# Point mutations in a nanobody designed against UPF0235 protein COU98_01365

The starting design is a nanobody (VHH) that sits against UPF0235 protein COU98_01365, from the bacterial candidate phyla, using all three CDR loops and part of its framework.

Target sequence: MRIFVTAKPDAKQEKIERIDENHFIVWVKEPPIKGKANQAIIKALADFFNLPKSAIQIISGFTSKQKTVEIKCFKMENK

Starting design: QVQLVESGGGLVQAGDSLRLSCAASGRYSSVAAMGWFRQAPGKERERVASILLHEGLADYADSVKGRFTISRDNAKRTLYLQMNTLKPEDTAVYYCAALSYGNAIYWGQGTQVTVSS

This is the structural model for those sequences.
Amino acid sequence: MRIFVTAKPDAKQEKIERIDENHFIVWVKEPPIKGKANQAIIKALADFFNLPKSAIQIISGFTSKQKTVEIKCFKMENK
Amino acid sequence: QVQLVESGGGLVQAGDSLRLSCAASGRYSSVAAMGWFRQAPGKERERVASILLHEGLADYADSVKGRFTISRDNAKRTLYLQMNTLKPEDTAVYYCAALSYGNAIYWGQGTQVTVSS
Repeated sequence: MRIFVTAKPDAKQEKIERIDENHFIVWVKEPPIKGKANQAIIKALADFFNLPKSAIQIISGFTSKQKTVEIKCFKMENK
Repeated sequence: QVQLVESGGGLVQAGDSLRLSCAASGRYSSVAAMGWFRQAPGKERERVASILLHEGLADYADSVKGRFTISRDNAKRTLYLQMNTLKPEDTAVYYCAALSYGNAIYWGQGTQVTVSS
């Protein structure tokens, strides 16, 4: 499933706010350099949804404040 | 651990509607997401729809978008699938699934849906 994320790097505290059915604002302390903010966004979303980090993938907007994120909550393996 | 029991399957004609239910028991509070899967004879099991239990975000396979609606009632610990405009290709065993903390997946025993032309 896909959500839209408005990223707020260099924040004083980490925060997630849902502003629409599938749109979230994500504040992270990390700067928007060398993927640091992106990694922090993935971790923050994983903790928020109570999912492993591997279920969260940025699929577009890697260098943009406006990101599309894929949530893979049922990745079927043969088990 | 979570136990799941599906109900509401049956034999219907093309164009009909059915509503599936999945009753969950056990450690429901540890469940992050639930979903419906289906398996037709000779085919691999496929995801039909999924939902994040707390956020209510839902996702659908392309083949069912606009026809099927997943929903849940957390107070009743029940997952639903409203299936409208059913087609013969929707014929399958439908399984409820729960994804718990730590990536454990729990499955129901399935309910048969048969759509005749």

Residues are numbered sequentially along each chain, not by an antibody scheme. Target Phe74, in a loop, lies among binder Ala33, Phe37, Ser50, Ala97, Leu99 and Ile105. In CDR2, Leu52, Glu55 and Leu57 gather around target Phe49, which belongs to a helix. CDR3 residues Tyr101 and Asn103 reach target Asn50 and Pro52, respectively.

All structures and binding changes described here are computational predictions, not experimental observations. Each round makes one mutation in the binder and compares the result with the parent, the best design up to that point.

Round 1. The mutation p.Ala33Ile enlarges a CDR1 residue that rests against target Cys73 and Phe74. It is predicted to be strongly deleterious, and the starting design remains the parent. The variant cannot be placed on the target with confidence. A plausible reason is that the space beside Phe74 accommodates a methyl group but not a bulkier, branched side chain.

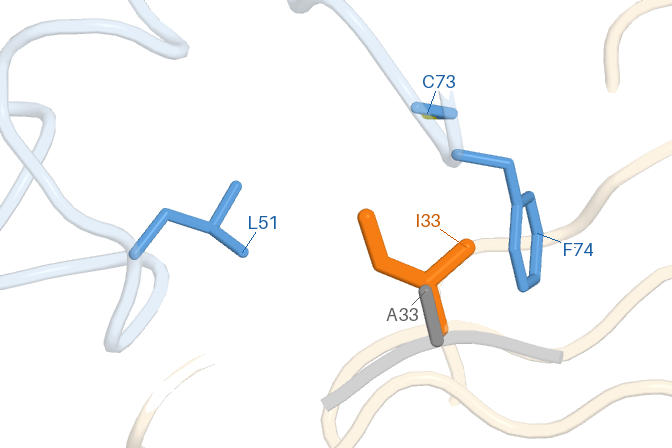
The p.Ala33Ile site, with the old side chain in gray, the new one in orange, and target Leu51, Cys73 and Phe74 in blue. Only one of the repeated predictions is pictured each time, with dashes for its possible hydrogen bonds; the description keeps to bonds found in a majority of the models.

Round 2. In CDR3, p.Ile105Tyr puts an aromatic ring in place of an aliphatic side chain that contacts target Phe74. The variant comes out far behind in the prediction and is dropped. No reliable binding geometry emerges, so the cause is uncertain, but the long, rigid tyrosine may be unable to reproduce the fit of isoleucine against Phe74.

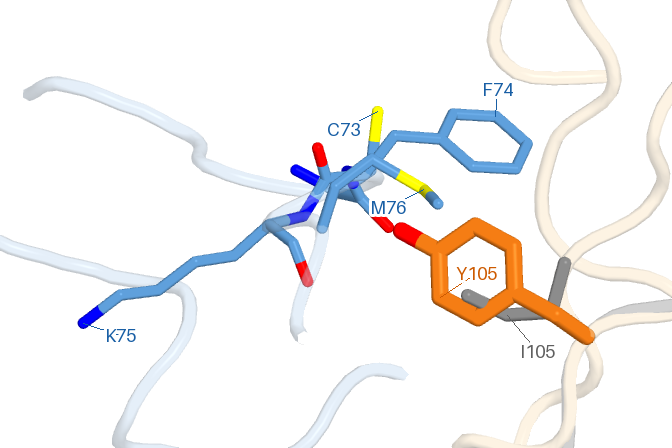
The p.Ile105Tyr variant laid onto the parent's pose, with target Cys73, Phe74, Lys75 and Met76.

Round 3. The mutation p.Ser100Asp adds a negative charge at a CDR3 position with no persistent target contact. It is predicted to be beneficial, and the variant becomes the parent. Asp100 also makes no lasting contact, although its neighbor Tyr101 now meets target Leu51. The effect may be indirect, through the conformation of the loop, but the contacts do not establish this.

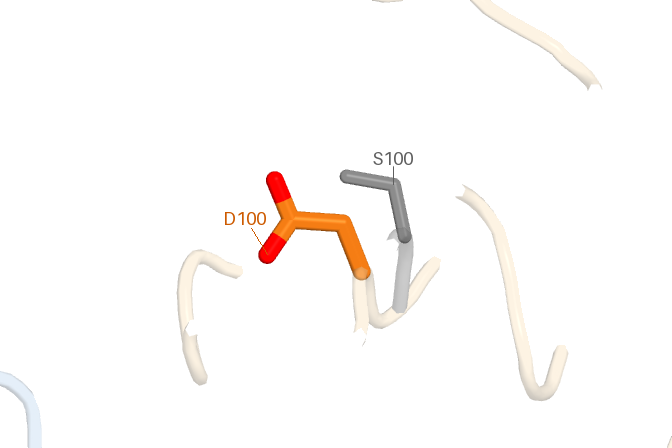
The p.Ser100Asp site, with no target residue close enough to be drawn.

Round 4. Near the base of CDR3, p.Ala98Leu enlarges a residue that only grazes target Phe74. This is expected to reduce affinity sharply, so Ala98 stays. The modelled complex is too uncertain to supply new contacts. Leucine may crowd the base of the loop and displace binder Ala97 and Leu99, both of which lie against Phe74.

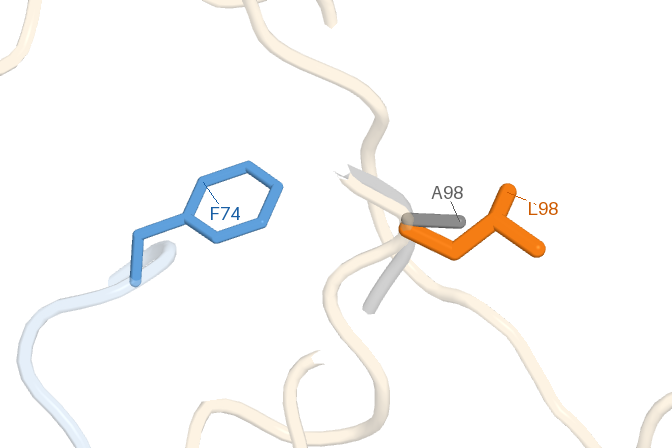
The p.Ala98Leu variant superimposed on the parent's pose, with target Phe74.

Round 5. In CDR1, p.Ala32Asp replaces a methyl group that touches target Asn50 and Leu51. The mutation is predicted to weaken binding and is not kept. Asp32 retains only Leu51. Elsewhere, binder His54 moves from target Phe48 to Phe49 and Asn50, binder Tyr101 trades target Asn50 for Ala55, and binder Glu55 loses a salt bridge to target Arg18. A carboxylate is probably a poor neighbor for nonpolar Leu51, and the interface may shift in response.

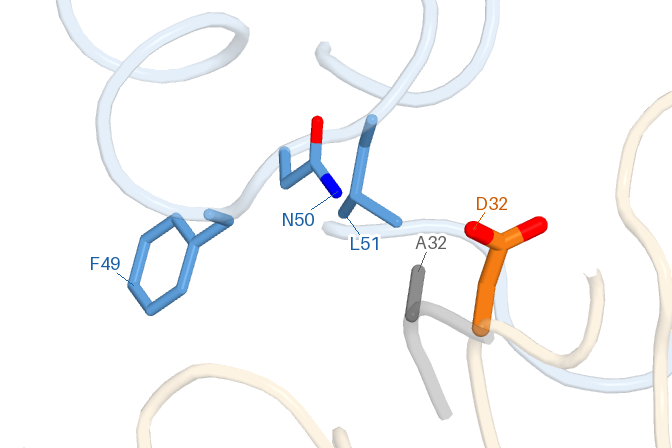
The p.Ala32Asp site beside target Phe49, Asn50 and Leu51.

Round 6. The mutation p.Leu52Phe alters a CDR2 residue seated in a hydrophobic patch formed by target Met1, Phe49, Ile71 and Cys73. A large loss of affinity is predicted, and the parent is unchanged. The variant has no trustworthy docked arrangement. Because phenylalanine is also hydrophobic, the likely difficulty is shape, with a broad ring failing to fit where leucine does.

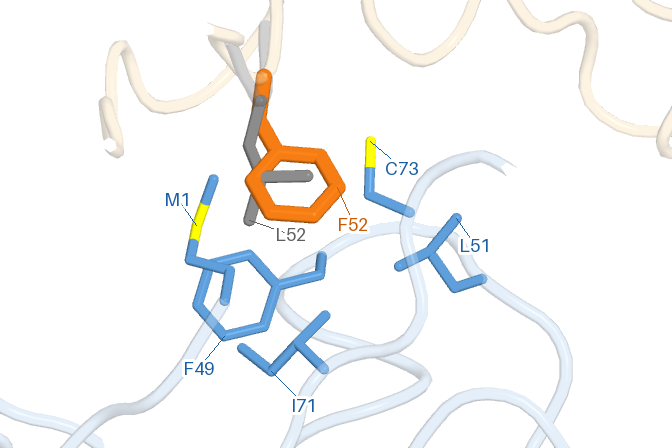
The p.Leu52Phe site among target Met1, Phe49, Leu51, Ile71 and Cys73.

Round 7. At the same position, p.Leu52Met offers a flexible, unbranched chain to target Met1, Phe49, Ile71 and Cys73, the partners of the leucine. It falls far behind the parent in the prediction and is discarded. Met52 keeps all these partners, but binder Ala32 loses target Asn50 and Leu51, and binder His54 loses target Phe48. The branched shape of leucine may help seat the surrounding loops.

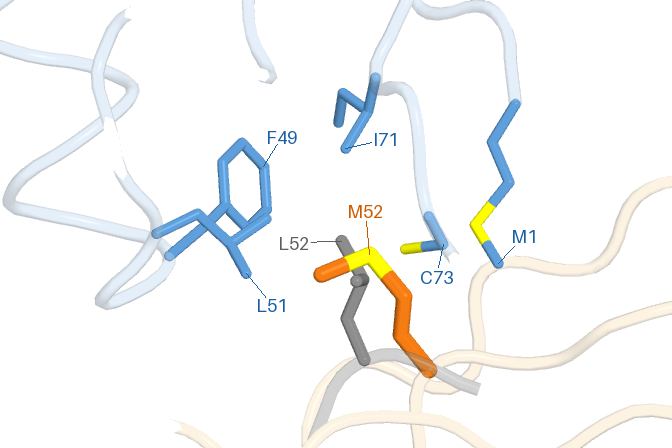
The p.Leu52Met site with target Met1, Phe49, Leu51, Ile71 and Cys73.

Round 8. In CDR3, p.Asn103Phe replaces a polar residue that makes only glancing contact with target Pro52 in the parent. The mutation is predicted to be highly deleterious, and Asn103 is retained. Aromatic rings often stack well on proline, but here no dependable complex is obtained. The ring may be too bulky, or the loop may rely on asparagine for its shape.

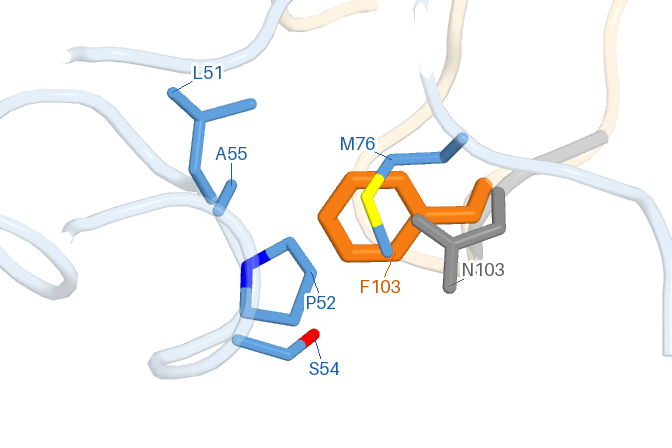
The p.Asn103Phe variant laid onto the parent's pose, with target Leu51, Pro52, Ser54, Ala55 and Met76.

Round 9. The mutation p.Ala98Ser adds a hydroxyl to the CDR3 alanine that brushes target Phe74. It is predicted to be roughly neutral, and the parent keeps alanine. Ser98 makes the same marginal contact. Together with round 4, this suggests that small size matters more than polarity at this position.

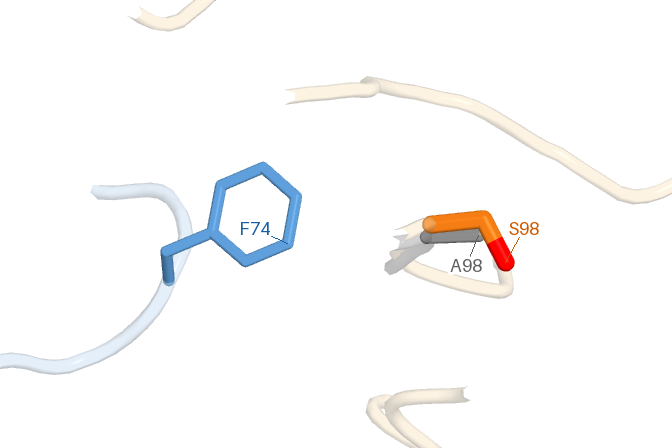
The p.Ala98Ser site near target Phe74.

Round 10. In CDR2, p.Glu55Arg reverses the charge of a residue that lies against target Arg18, Phe48 and Phe49, with a salt bridge and a backbone hydrogen bond to Arg18. The change is expected to enhance affinity and is carried forward. Arg55 gives up Arg18, stays against both rings and hydrogen-bonds to the backbone of Phe48. Binder Leu52 gains target Leu51, and binder His54 shifts from target Phe48 to Phe49 and Asn50, while binder Ala32 loses target Asn50 and Leu51. The new bond and repacking appear to outweigh the lost salt bridge.

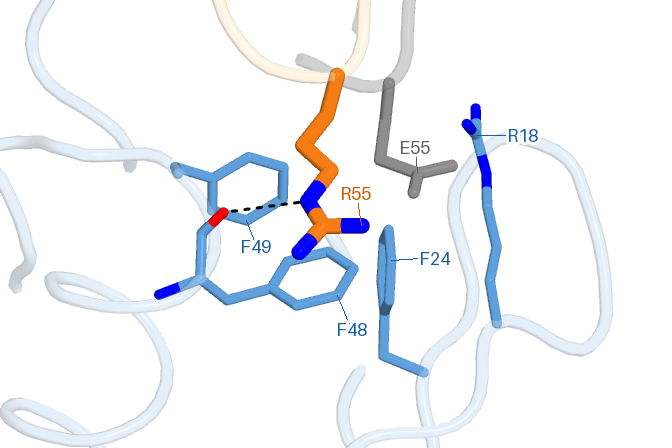
The p.Glu55Arg site with target Arg18, Phe24, Phe48 and Phe49.

Round 11. The mutation p.Ile105Lys places a charge where the parent's CDR3 contacts target Phe74 and Met76. Weaker binding is predicted, so Ile105 stays. Lys105 hydrogen-bonds to the backbone of target Lys75, and the backbone of binder Arg55 bonds to target Arg18, but the nonpolar contacts of the isoleucine disappear. As with tyrosine, the loss of a compact hydrophobic fit is the likely cost.

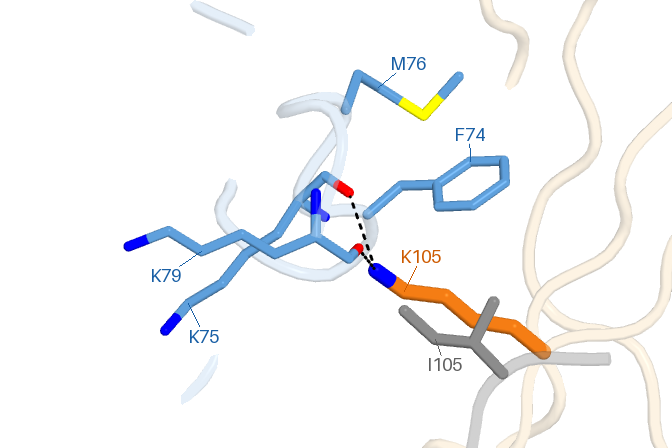
The p.Ile105Lys site with target Phe74, Lys75, Met76 and Lys79.

Round 12. In CDR2, p.Leu57Val shortens a side chain that reaches target Met1, Ile3 and Phe49. The variant comes out behind in the prediction and is set aside. Val57 keeps Met1 and Phe49 but exchanges Ile3 for Phe24. Binder Ala33 gains contact with target Phe74, and the backbone of binder Arg55 bonds to target Arg18. These gains apparently do not compensate for the shorter reach toward the strand that carries Ile3.

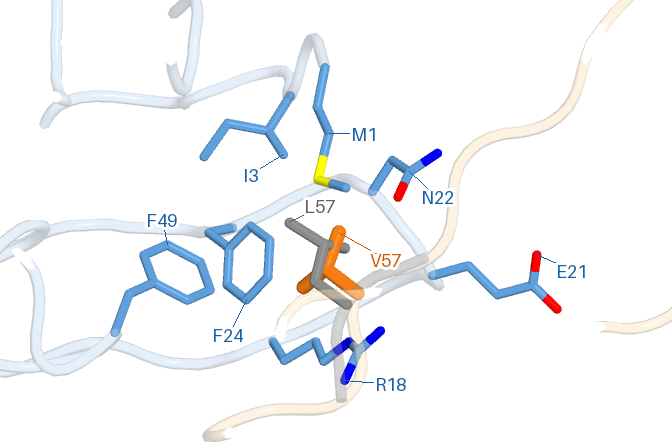
The p.Leu57Val site, with target residues including Met1, Ile3, Phe24 and Phe49.

Round 13. The mutation p.Gly35Thr introduces a side chain at a CDR1 position that scarcely meets target Phe74. It is predicted to weaken binding greatly and is not adopted. Thr35 and Ala33 of the binder now contact Phe74, whereas binder Phe37 and Ala97 lose it. Glycine probably leaves room for the ring, and filling that room pushes it away from its other partners.

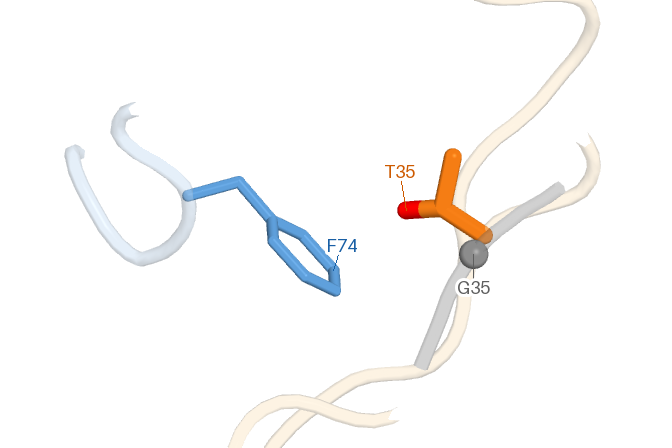
The p.Gly35Thr site next to target Phe74.

Round 14. With p.Leu57Tyr, an aromatic residue replaces the CDR2 leucine that lies on target Met1, Ile3 and Phe49. Affinity is expected to fall steeply, and the parent stands. The prediction does not settle on a credible complex. Tyrosine may be too large and rigid for a surface that leucine matches closely.

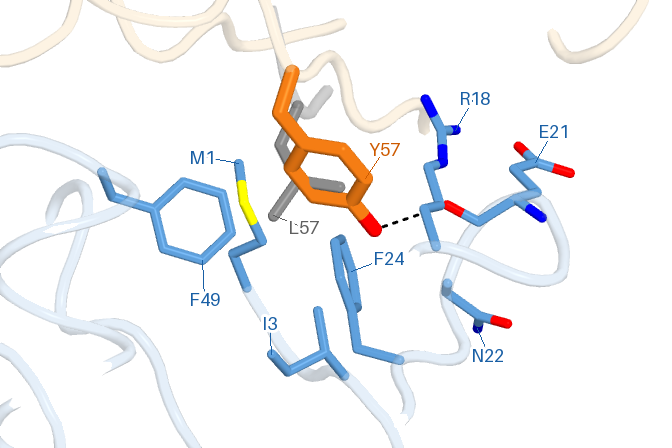
The p.Leu57Tyr site, with target residues including Met1, Ile3, Phe24 and Phe49.

Round 15. In CDR3, p.Leu99Glu puts an acidic residue in place of a leucine that contacts target Cys73 and Phe74. The mutation is predicted to strengthen binding and joins the parent. Glu99 preserves both contacts and adds a hydrogen bond to the Phe74 backbone. Target Glu77 now meets framework Phe37 and Trp107 and forms a salt bridge with binder Arg45, while binder Tyr101 loses its packing against target Asn50. Glutamate probably suits the site because its methylenes maintain packing while its carboxylate accepts a bond from a backbone amide.

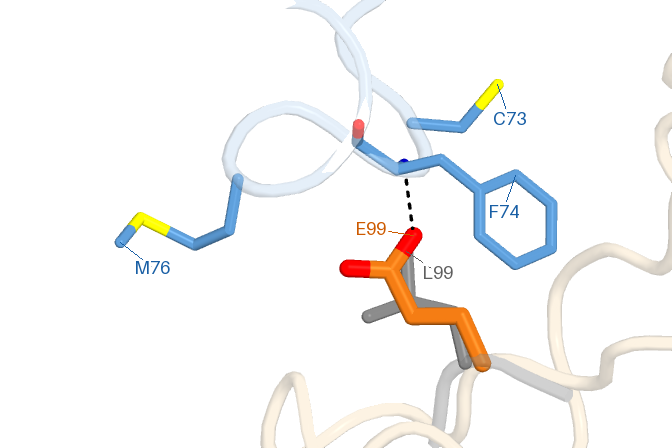
The p.Leu99Glu site with target Cys73, Phe74 and Met76.

Round 16. The mutation p.Leu57Met lengthens the CDR2 side chain that touches target Met1, Ile3 and Phe49. It is predicted to be deleterious, and leucine is kept. Met57 holds the same partners and adds target Asn22 and Phe24, so the contacts alone do not explain the result. Taken with valine and tyrosine, it suggests a preference for the particular length and branching of leucine.

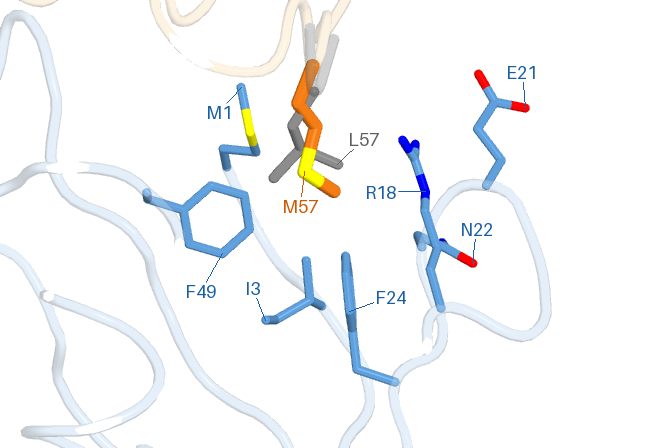
The p.Leu57Met site, with target residues including Met1, Ile3, Asn22, Phe24 and Phe49.

Round 17. The mutation p.Leu52Met recurs, now in a parent carrying Arg55 and Glu99, where Leu52 still contacts target Met1, Phe49, Ile71 and Cys73. It is expected to reduce affinity, though by a smaller margin than in round 7, and is not retained. This time Met52 exchanges target Phe49 for Leu51. The result in both backgrounds suggests that methionine fits this patch less well than leucine.

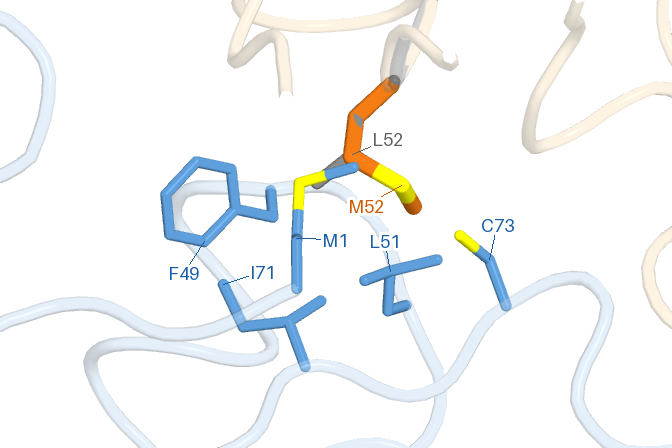
The p.Leu52Met site in this round's parent, with target Met1, Phe49, Leu51, Ile71 and Cys73.

The best design overall is that of round 15, which combines p.Glu55Arg, p.Leu99Glu and p.Ser100Asp. It comes out far ahead of the starting design in the prediction, and its interface is modelled with confidence.

Final design: QVQLVESGGGLVQAGDSLRLSCAASGRYSSVAAMGWFRQAPGKERERVASILLHRGLADYADSVKGRFTISRDNAKRTLYLQMNTLKPEDTAVYYCAAEDYGNAIYWGQGTQVTVSS

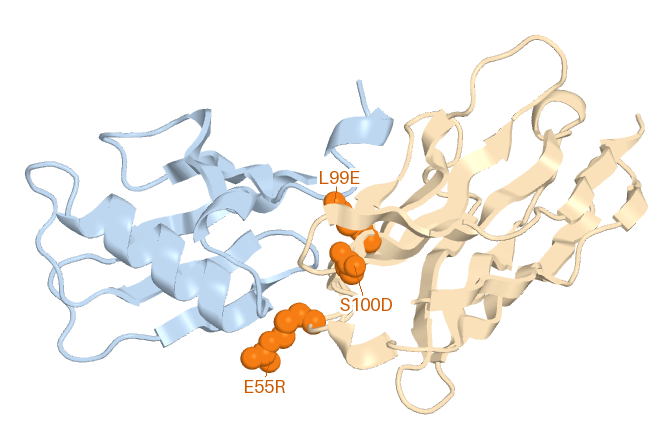
The whole final complex, with the target in pale blue, the binder in pale orange and the side chains that differ from the start as orange spheres.

The predictions favor a binder that closely fits two nonpolar features of this target. The first is Phe74, enclosed by binder Ala33, Phe37, Ser50, Ala97, Glu99 and Ile105. Here they favor small residues at binder positions 33, 35 and 98, and isoleucine over tyrosine or lysine at 105. The second is the patch formed by target Met1, Ile3, Phe49, Ile71 and Cys73, where leucine at binder positions 52 and 57 outperforms every replacement tried.

Around these features, the predictions favor long polar side chains that keep their packing while bonding to the target backbone, as Arg55 does at Phe48 and Glu99 at Phe74. Aspartate is favored at binder position 100 without a direct contact. In the final model, binder Tyr101, Arg45 and Arg47 add polar links to target Asn50, Glu77 and Asn78, respectively. The predictions argue against extra bulk around target Phe74, aromatic replacements at binder positions 52, 57, 103 and 105, and charges at nonpolar contacts, such as aspartate at 32 or lysine at 105, when existing packing is lost in the exchange.